Side-chain replacements in a nanobody against YffB

The target was protein YffB from Pseudomonadota.

Target sequence: MSVTLYGIKNCSTMKKAFDWCEERGIEYAFHDYQKLGVPRERLVLWCQAVGWKTLVNTKGTTYRKLSPEQQEITTQSKAVALMLEYPSLIKRPVVEAEGQLLVGFDPALFASFVK

Starting nanobody, numbered sequentially along the chain: QVQLQESGGGLVQAGGSLRLSCAASGHTSDIKLSGWFRQAPGKEREFVGAIFFRRNRTSYADSVKDRFTISRDNAKNTVYLEMNNLKPEDTAVYYCAADDVNDRDYTIPKIYDYWGQGTQVTVSS

All structures and binding changes described here were computed, not observed in experiments.

The first trial combined Asp99Glu and Tyr112Asp in the binder's CDR3. Asp99 formed salt bridges with target Lys9 and Lys35, while Tyr112 grazed Lys35. With both replacements, the complex was predicted to be far less stable. No reliable pose emerged, and neither change could be blamed individually. The starting design remained the incumbent, the best design so far.

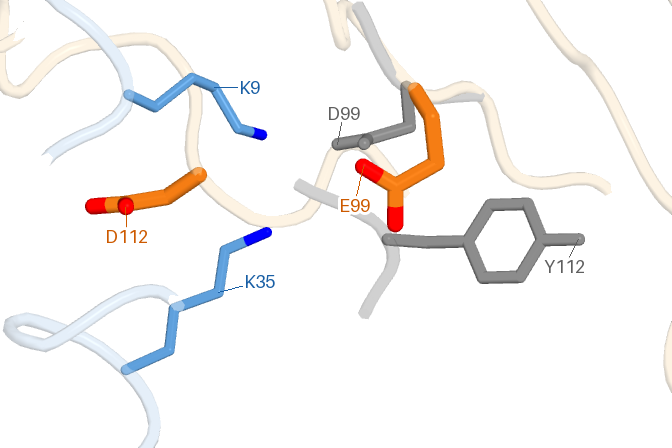
Asp99Glu and Tyr112Asp laid onto the earlier pose near target Lys9 and Lys35, with old side chains gray, new ones orange and target residues blue. The close-ups each come from a single predicted structure, whose polar contacts are dashed; the description keeps to bonds found in a majority of the models.

Arg104Met altered a CDR3 residue that hydrogen-bonded to target Ser2 and the Val3 backbone, lay against Tyr28 and Ala29, and paired backbones with Tyr28. The variant was expected to be less able to bind and was dropped. Methionine kept the backbone pairing and touched Glu27 and Tyr28, but lost arginine's side-chain hydrogen bonds, which probably mattered in this design.

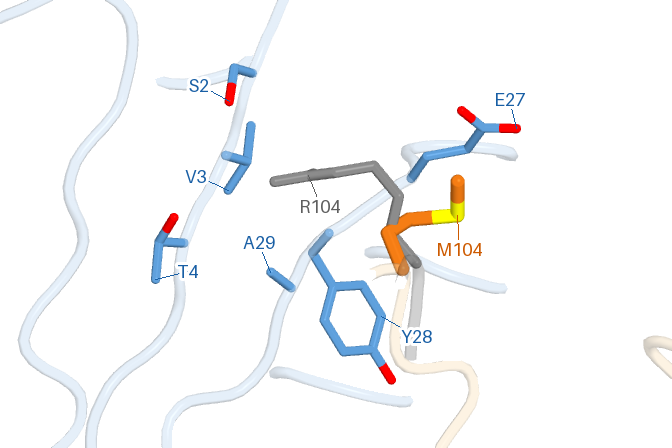
Arg104Met with target Ser2, Val3, Glu27, Tyr28 and Ala29.

Ile111Tyr enlarged a CDR3 residue whose backbone hydrogen-bonded to target Lys35. It was a large setback for predicted binding and was discarded. The variant had no dependable pose. Tyrosine can make the same backbone bond, so its bulk may have disturbed the loop.

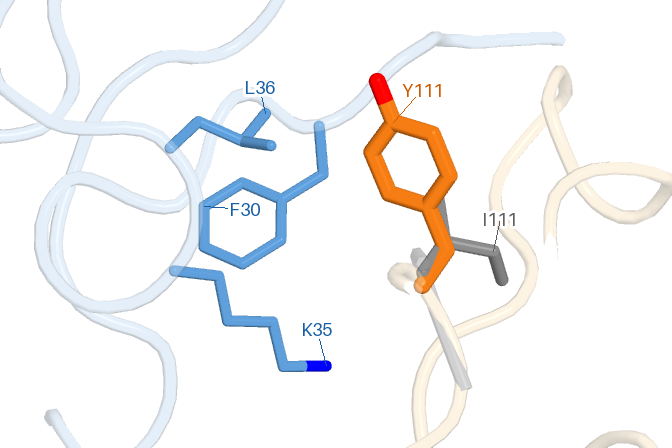
Ile111Tyr with target Phe30, Lys35 and Leu36.

Val101Tyr changed a CDR3 side chain nestled among target Lys9, Phe18, Tyr28 and Phe30. The modelled binder held the target much less firmly, so valine stayed. Tyrosine reached the target's Asn10 backbone but left Tyr28, and the pose shifted, breaking the salt bridges from binder Lys32 to Asp19 and binder Asp99 to Lys9. The ring was probably too large for this largely aromatic patch.

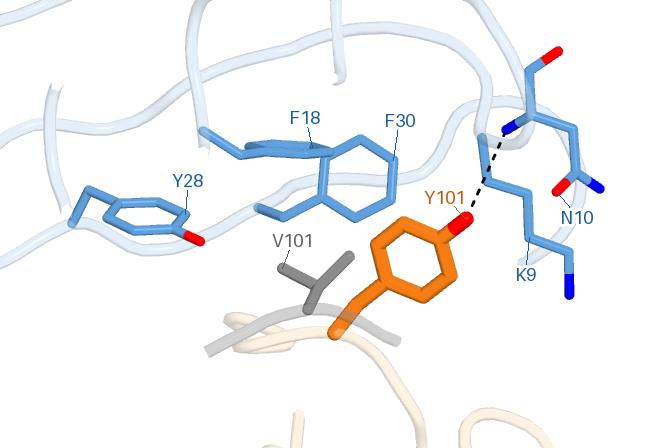
Val101Tyr with target Lys9, Asn10, Phe18, Tyr28 and Phe30.

Lys110Leu and Asp113Lys came together in CDR3, where Lys110 rested on target Leu36 and Asp113 formed salt bridges with Lys9 and Lys35. Recognition was predicted to deteriorate sharply, and the pair was rejected. No trustworthy pose was found. A positive charge facing the target's lysines was a plausible cause, although the replacements were not separated.

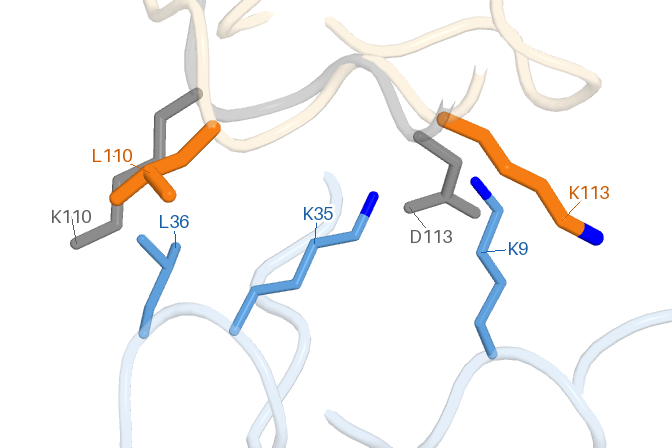
Lys110Leu and Asp113Lys with target Lys9, Lys35 and Leu36.

Asp103Asn removed the charge from a CDR3 residue that lay against target Ala29 and Phe30 and hydrogen-bonded to the Phe30 backbone. The computed complex was more stable, and this variant became the incumbent. Asparagine kept those contacts, while binder Asp100 gained a salt bridge with Lys9 and binder Asn102 lost its backbone bond to Tyr28. A neutral amide likely paid less than a carboxylate for shedding water against this uncharged stretch of strand.

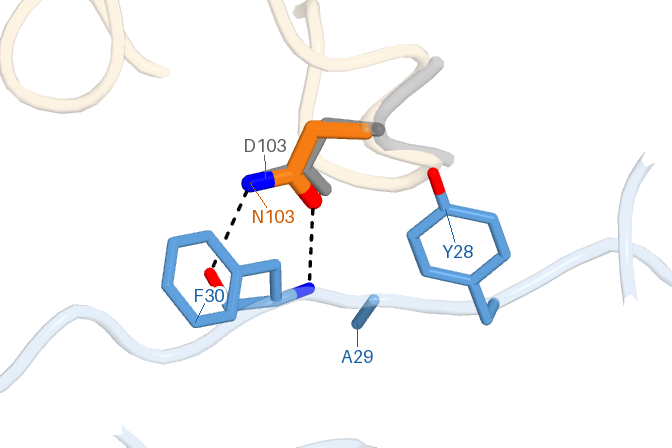
Asp103Asn with target Tyr28, Ala29 and Phe30.

The next trial paired Arg55Tyr, at a CDR2 position with no lasting target contact, with Ile111Gln, at the residue bonded through its backbone to target Lys35. The variant was predicted to bind less well and was set aside. Glutamine kept that bond and Tyr55 stayed clear of the target, so the contacts did not explain the loss.

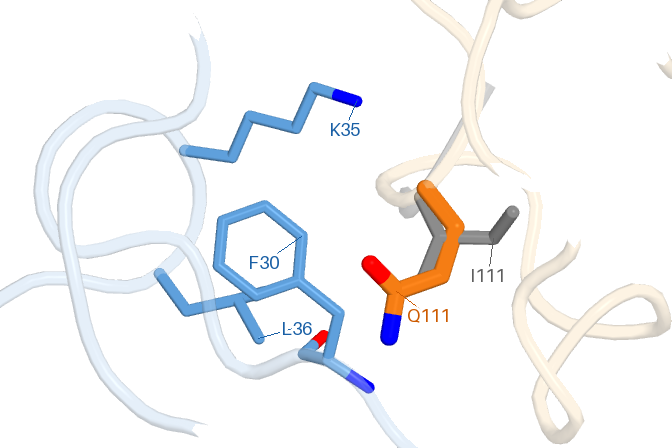
Ile111Gln with target Phe30, Lys35 and Leu36.

Asp105Tyr replaced a CDR3 residue that only brushed target Ala29. It was an improvement for predicted binding and joined Asn103 in the incumbent. Tyrosine spread across Ala29, Phe30, His31 and Leu36, although binder Asn103 lost touch with Ala29 and binder Arg104 lost its bond to Val3. Covering this mostly nonpolar surface with a ring apparently outweighed those losses.

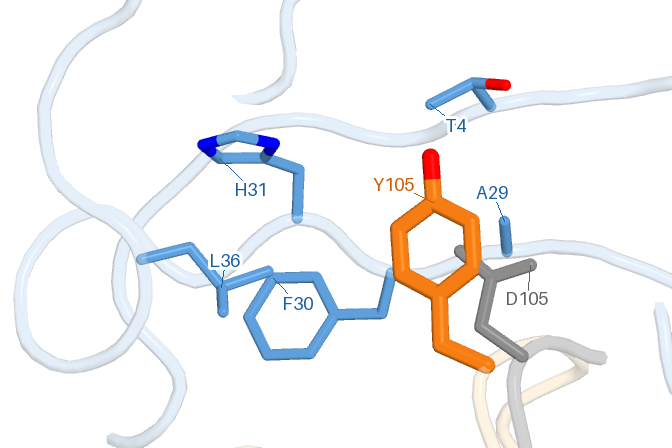
Asp105Tyr with target Thr4, Ala29, Phe30, His31 and Leu36.

Arg104Leu was tried with Thr107Glu, also in CDR3. By then Arg104 lay against target Glu27 and Ala29 and paired backbones with Tyr28, while Thr107 had no persistent contact. The modelled binder held the target more firmly, and both replacements were carried forward. Leucine kept those contacts and added packing against Tyr28, whereas Glu107 stayed off the target. Arginine had already lost its side-chain hydrogen bonds, so removing it may have cost less than in the methionine trial, but neither replacement could be credited alone.

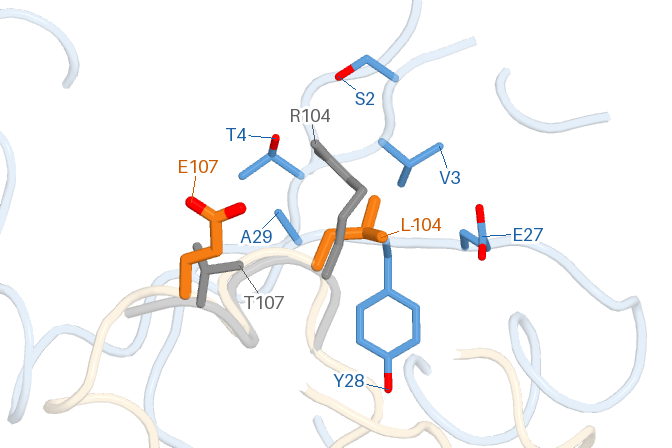
Arg104Leu and Thr107Glu with target Ser2, Val3, Glu27, Tyr28 and Ala29.

Tyr112Asp was then tested by itself, at the residue that skimmed target Lys35. Predicted recognition deteriorated greatly, and the incumbent stood. Again there was no reliable pose. So slight a contact could hardly explain this, and the tyrosine may instead have supported the shape of CDR3. This replacement might also have sufficed to cause the first trial's loss.

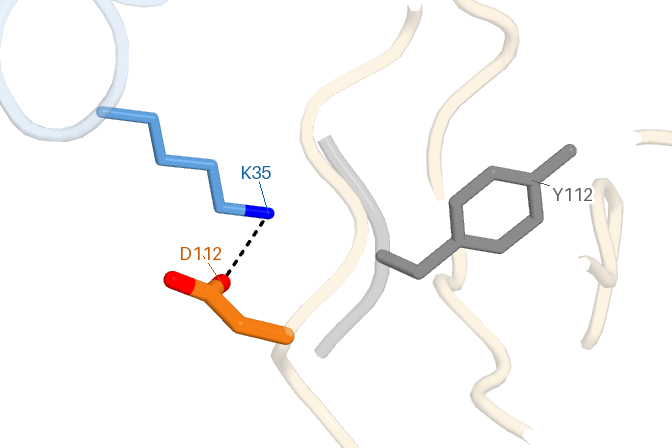
Tyr112Asp with target Lys35.

Val101Phe and Ile111Tyr put rings in place of the valine among target Lys9, Phe18, Tyr28 and Phe30 and the isoleucine bonded to Lys35. The complex was expected to be much less stable, and neither was kept. No credible pose resulted. Ile111Tyr had done similar harm alone, so the phenylalanine's share was unknown.

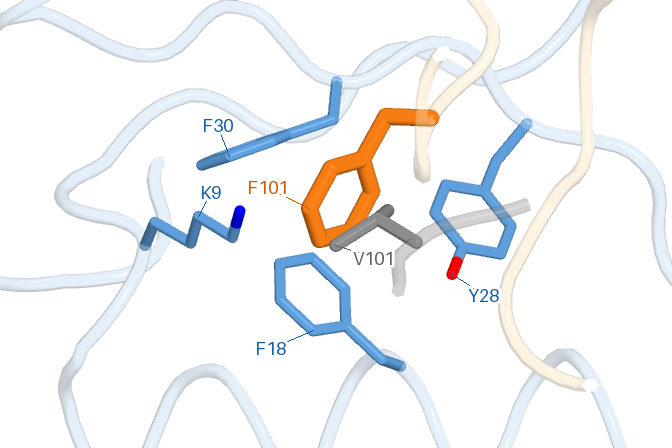
Val101Phe with target Lys9, Phe18, Tyr28 and Phe30.

Asp113Tyr replaced an aspartate salt-bridged to target Lys9 and Lys35. It left the binder far less able to bind, according to the prediction, and was not adopted. Tyrosine lay against both lysines and hydrogen-bonded to target Asp32, but these contacts seemed a poor substitute for charge pairing.

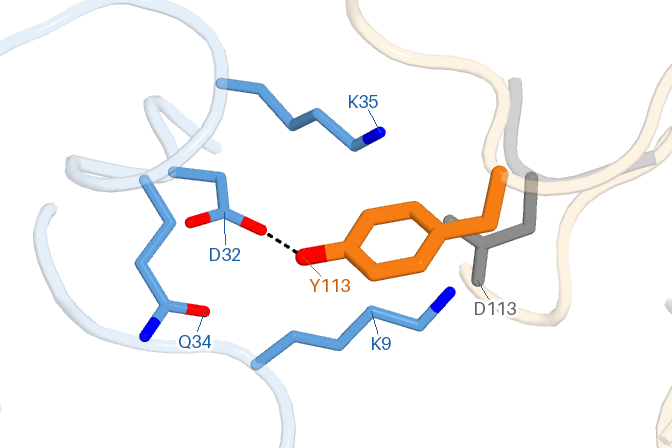
Asp113Tyr with target Lys9, Asp32, Gln34 and Lys35.

Tyr105Gly removed the ring covering target Ala29, Phe30, His31 and Leu36. This was a major setback for computed binding, and tyrosine was retained. Glycine scarcely reached Leu36, and the pose moved, separating binder Val101 from Tyr28 and binder Asn102 from Glu22. The ring had probably helped seat the whole loop.

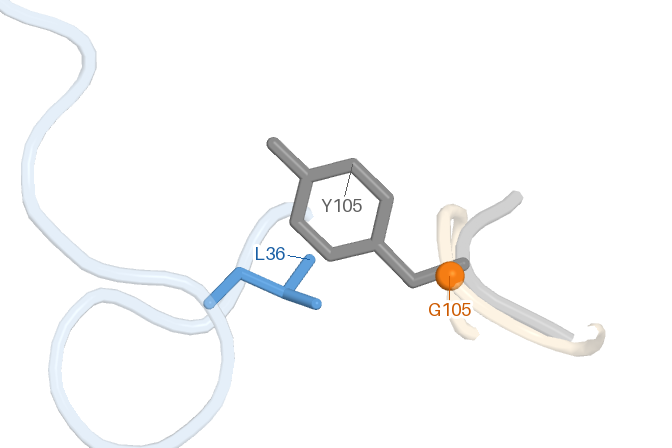
Tyr105Gly with target Leu36, the old binder laid onto the new pose.

Tyr105Glu exchanged the same ring for an acidic side chain. The binder was predicted to hold the target far less firmly, and the incumbent was unchanged. Glutamate touched only Ala29. Taken with aspartate and glycine, this suggested that the position rewarded broad nonpolar coverage.

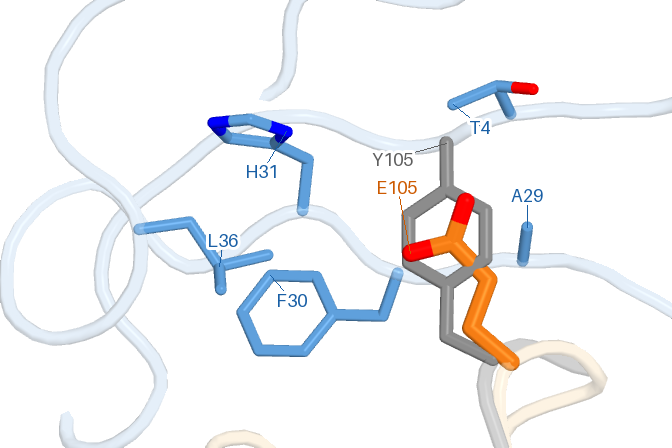
Tyr105Glu with target Thr4, Ala29, Phe30, His31 and Leu36.

Asn102Gly and Ile111Gly stripped side chains from CDR3. Asn102 touched and hydrogen-bonded to target Glu22, and the Ile111 backbone bonded to Lys35. Modelled recognition deteriorated markedly, so both were discarded. Gly102 made backbone bonds to Glu22 and Tyr28, while Gly111 let go of the target and its neighbours Lys110 and Tyr112 bonded to Lys35 instead. Lost packing and a floppier loop were possible causes, with the share of each replacement unresolved.

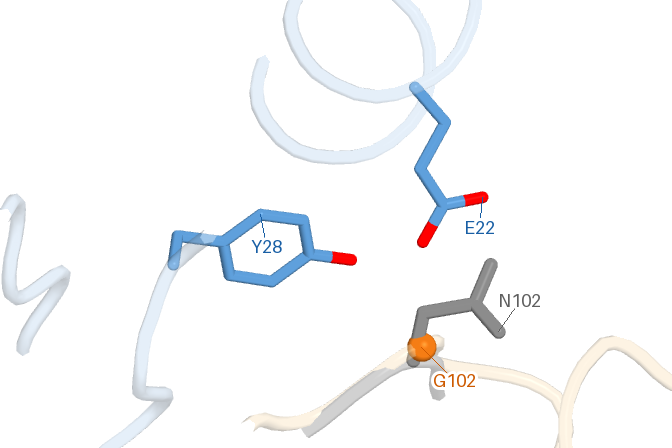
Asn102Gly with target Glu22 and Tyr28.

Asp113Gln put a neutral amide in place of the aspartate paired with target Lys9 and Lys35. The predicted complex was less stable, and aspartate stayed. Glutamine hydrogen-bonded to Lys9, which may explain why it fared less badly than tyrosine, but it offered no negative charge.

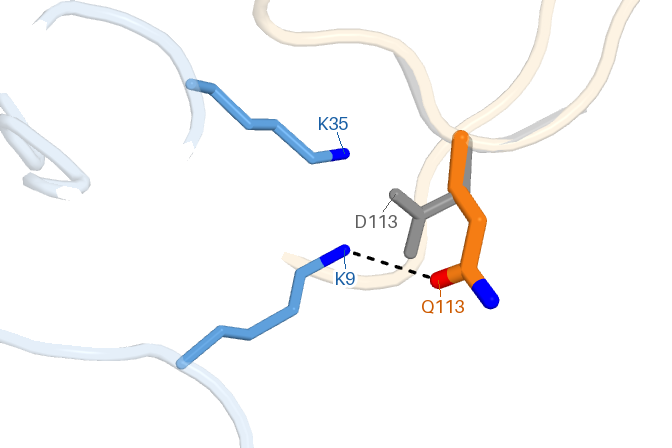
Asp113Gln with target Lys9 and Lys35.

Arg54Lys changed a CDR2 residue that hydrogen-bonded to the backbone of target Glu22. The variant was expected to bind about as well as the incumbent and did not displace it. Lysine made the same bond, suggesting that either basic side chain could serve.

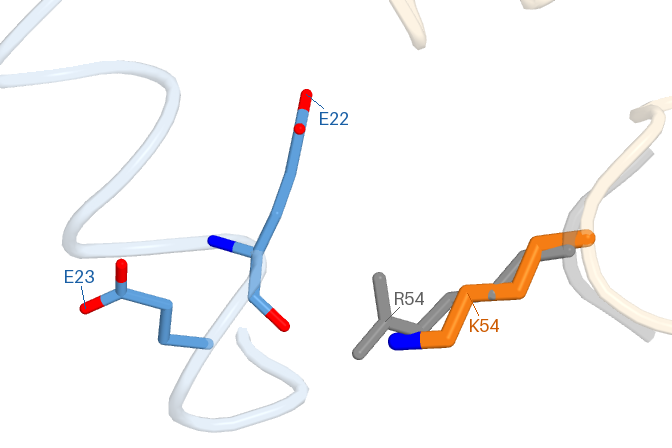
Arg54Lys with target Glu22 and Glu23.

The best design overall carried Asp103Asn, Arg104Leu, Asp105Tyr and Thr107Glu. It was predicted to bind far better than the starting nanobody, and its interface was modelled with confidence.

Final sequence: QVQLQESGGGLVQAGGSLRLSCAASGHTSDIKLSGWFRQAPGKEREFVGAIFFRRNRTSYADSVKDRFTISRDNAKNTVYLEMNNLKPEDTAVYYCAADDVNNLYYEIPKIYDYWGQGTQVTVSS

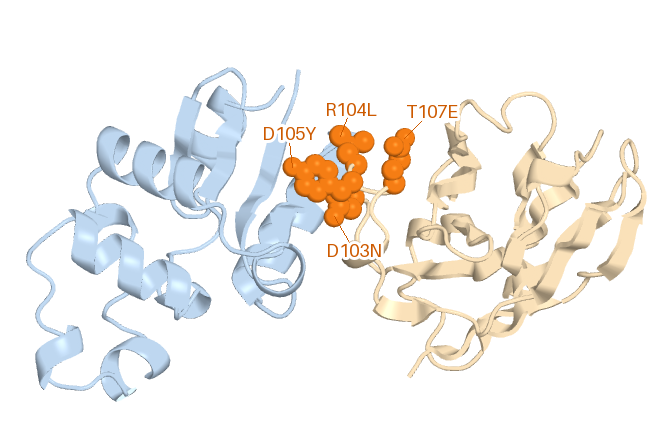
The final complex, with the target pale blue, the binder pale orange and side chains that differ from the start as orange spheres.

The predictions favored a binder that met target Lys9 and Lys35 with acidic residues, here Asp99, Asp100 and Asp113, with the charge at 113 directly supported by single replacements. They favored a compact valine at binder position 101 against target Phe18, Tyr28 and Phe30. Along the target stretch from Glu27 to His31, they preferred uncharged partners: an amide at 103, a ring at 105 that also reached Leu36 and, less certainly, leucine at 104. Binder Lys32, Arg54, Arg57 and Asn102 complemented the acidic edge formed by target Glu22 and Glu27.

The predictions disfavored tyrosine at binder positions 101 and 111, an acid or glycine at 105, and loss of the negative charge at 113. They also favored keeping Tyr112 over an aspartate, even though that tyrosine made little contact with the target.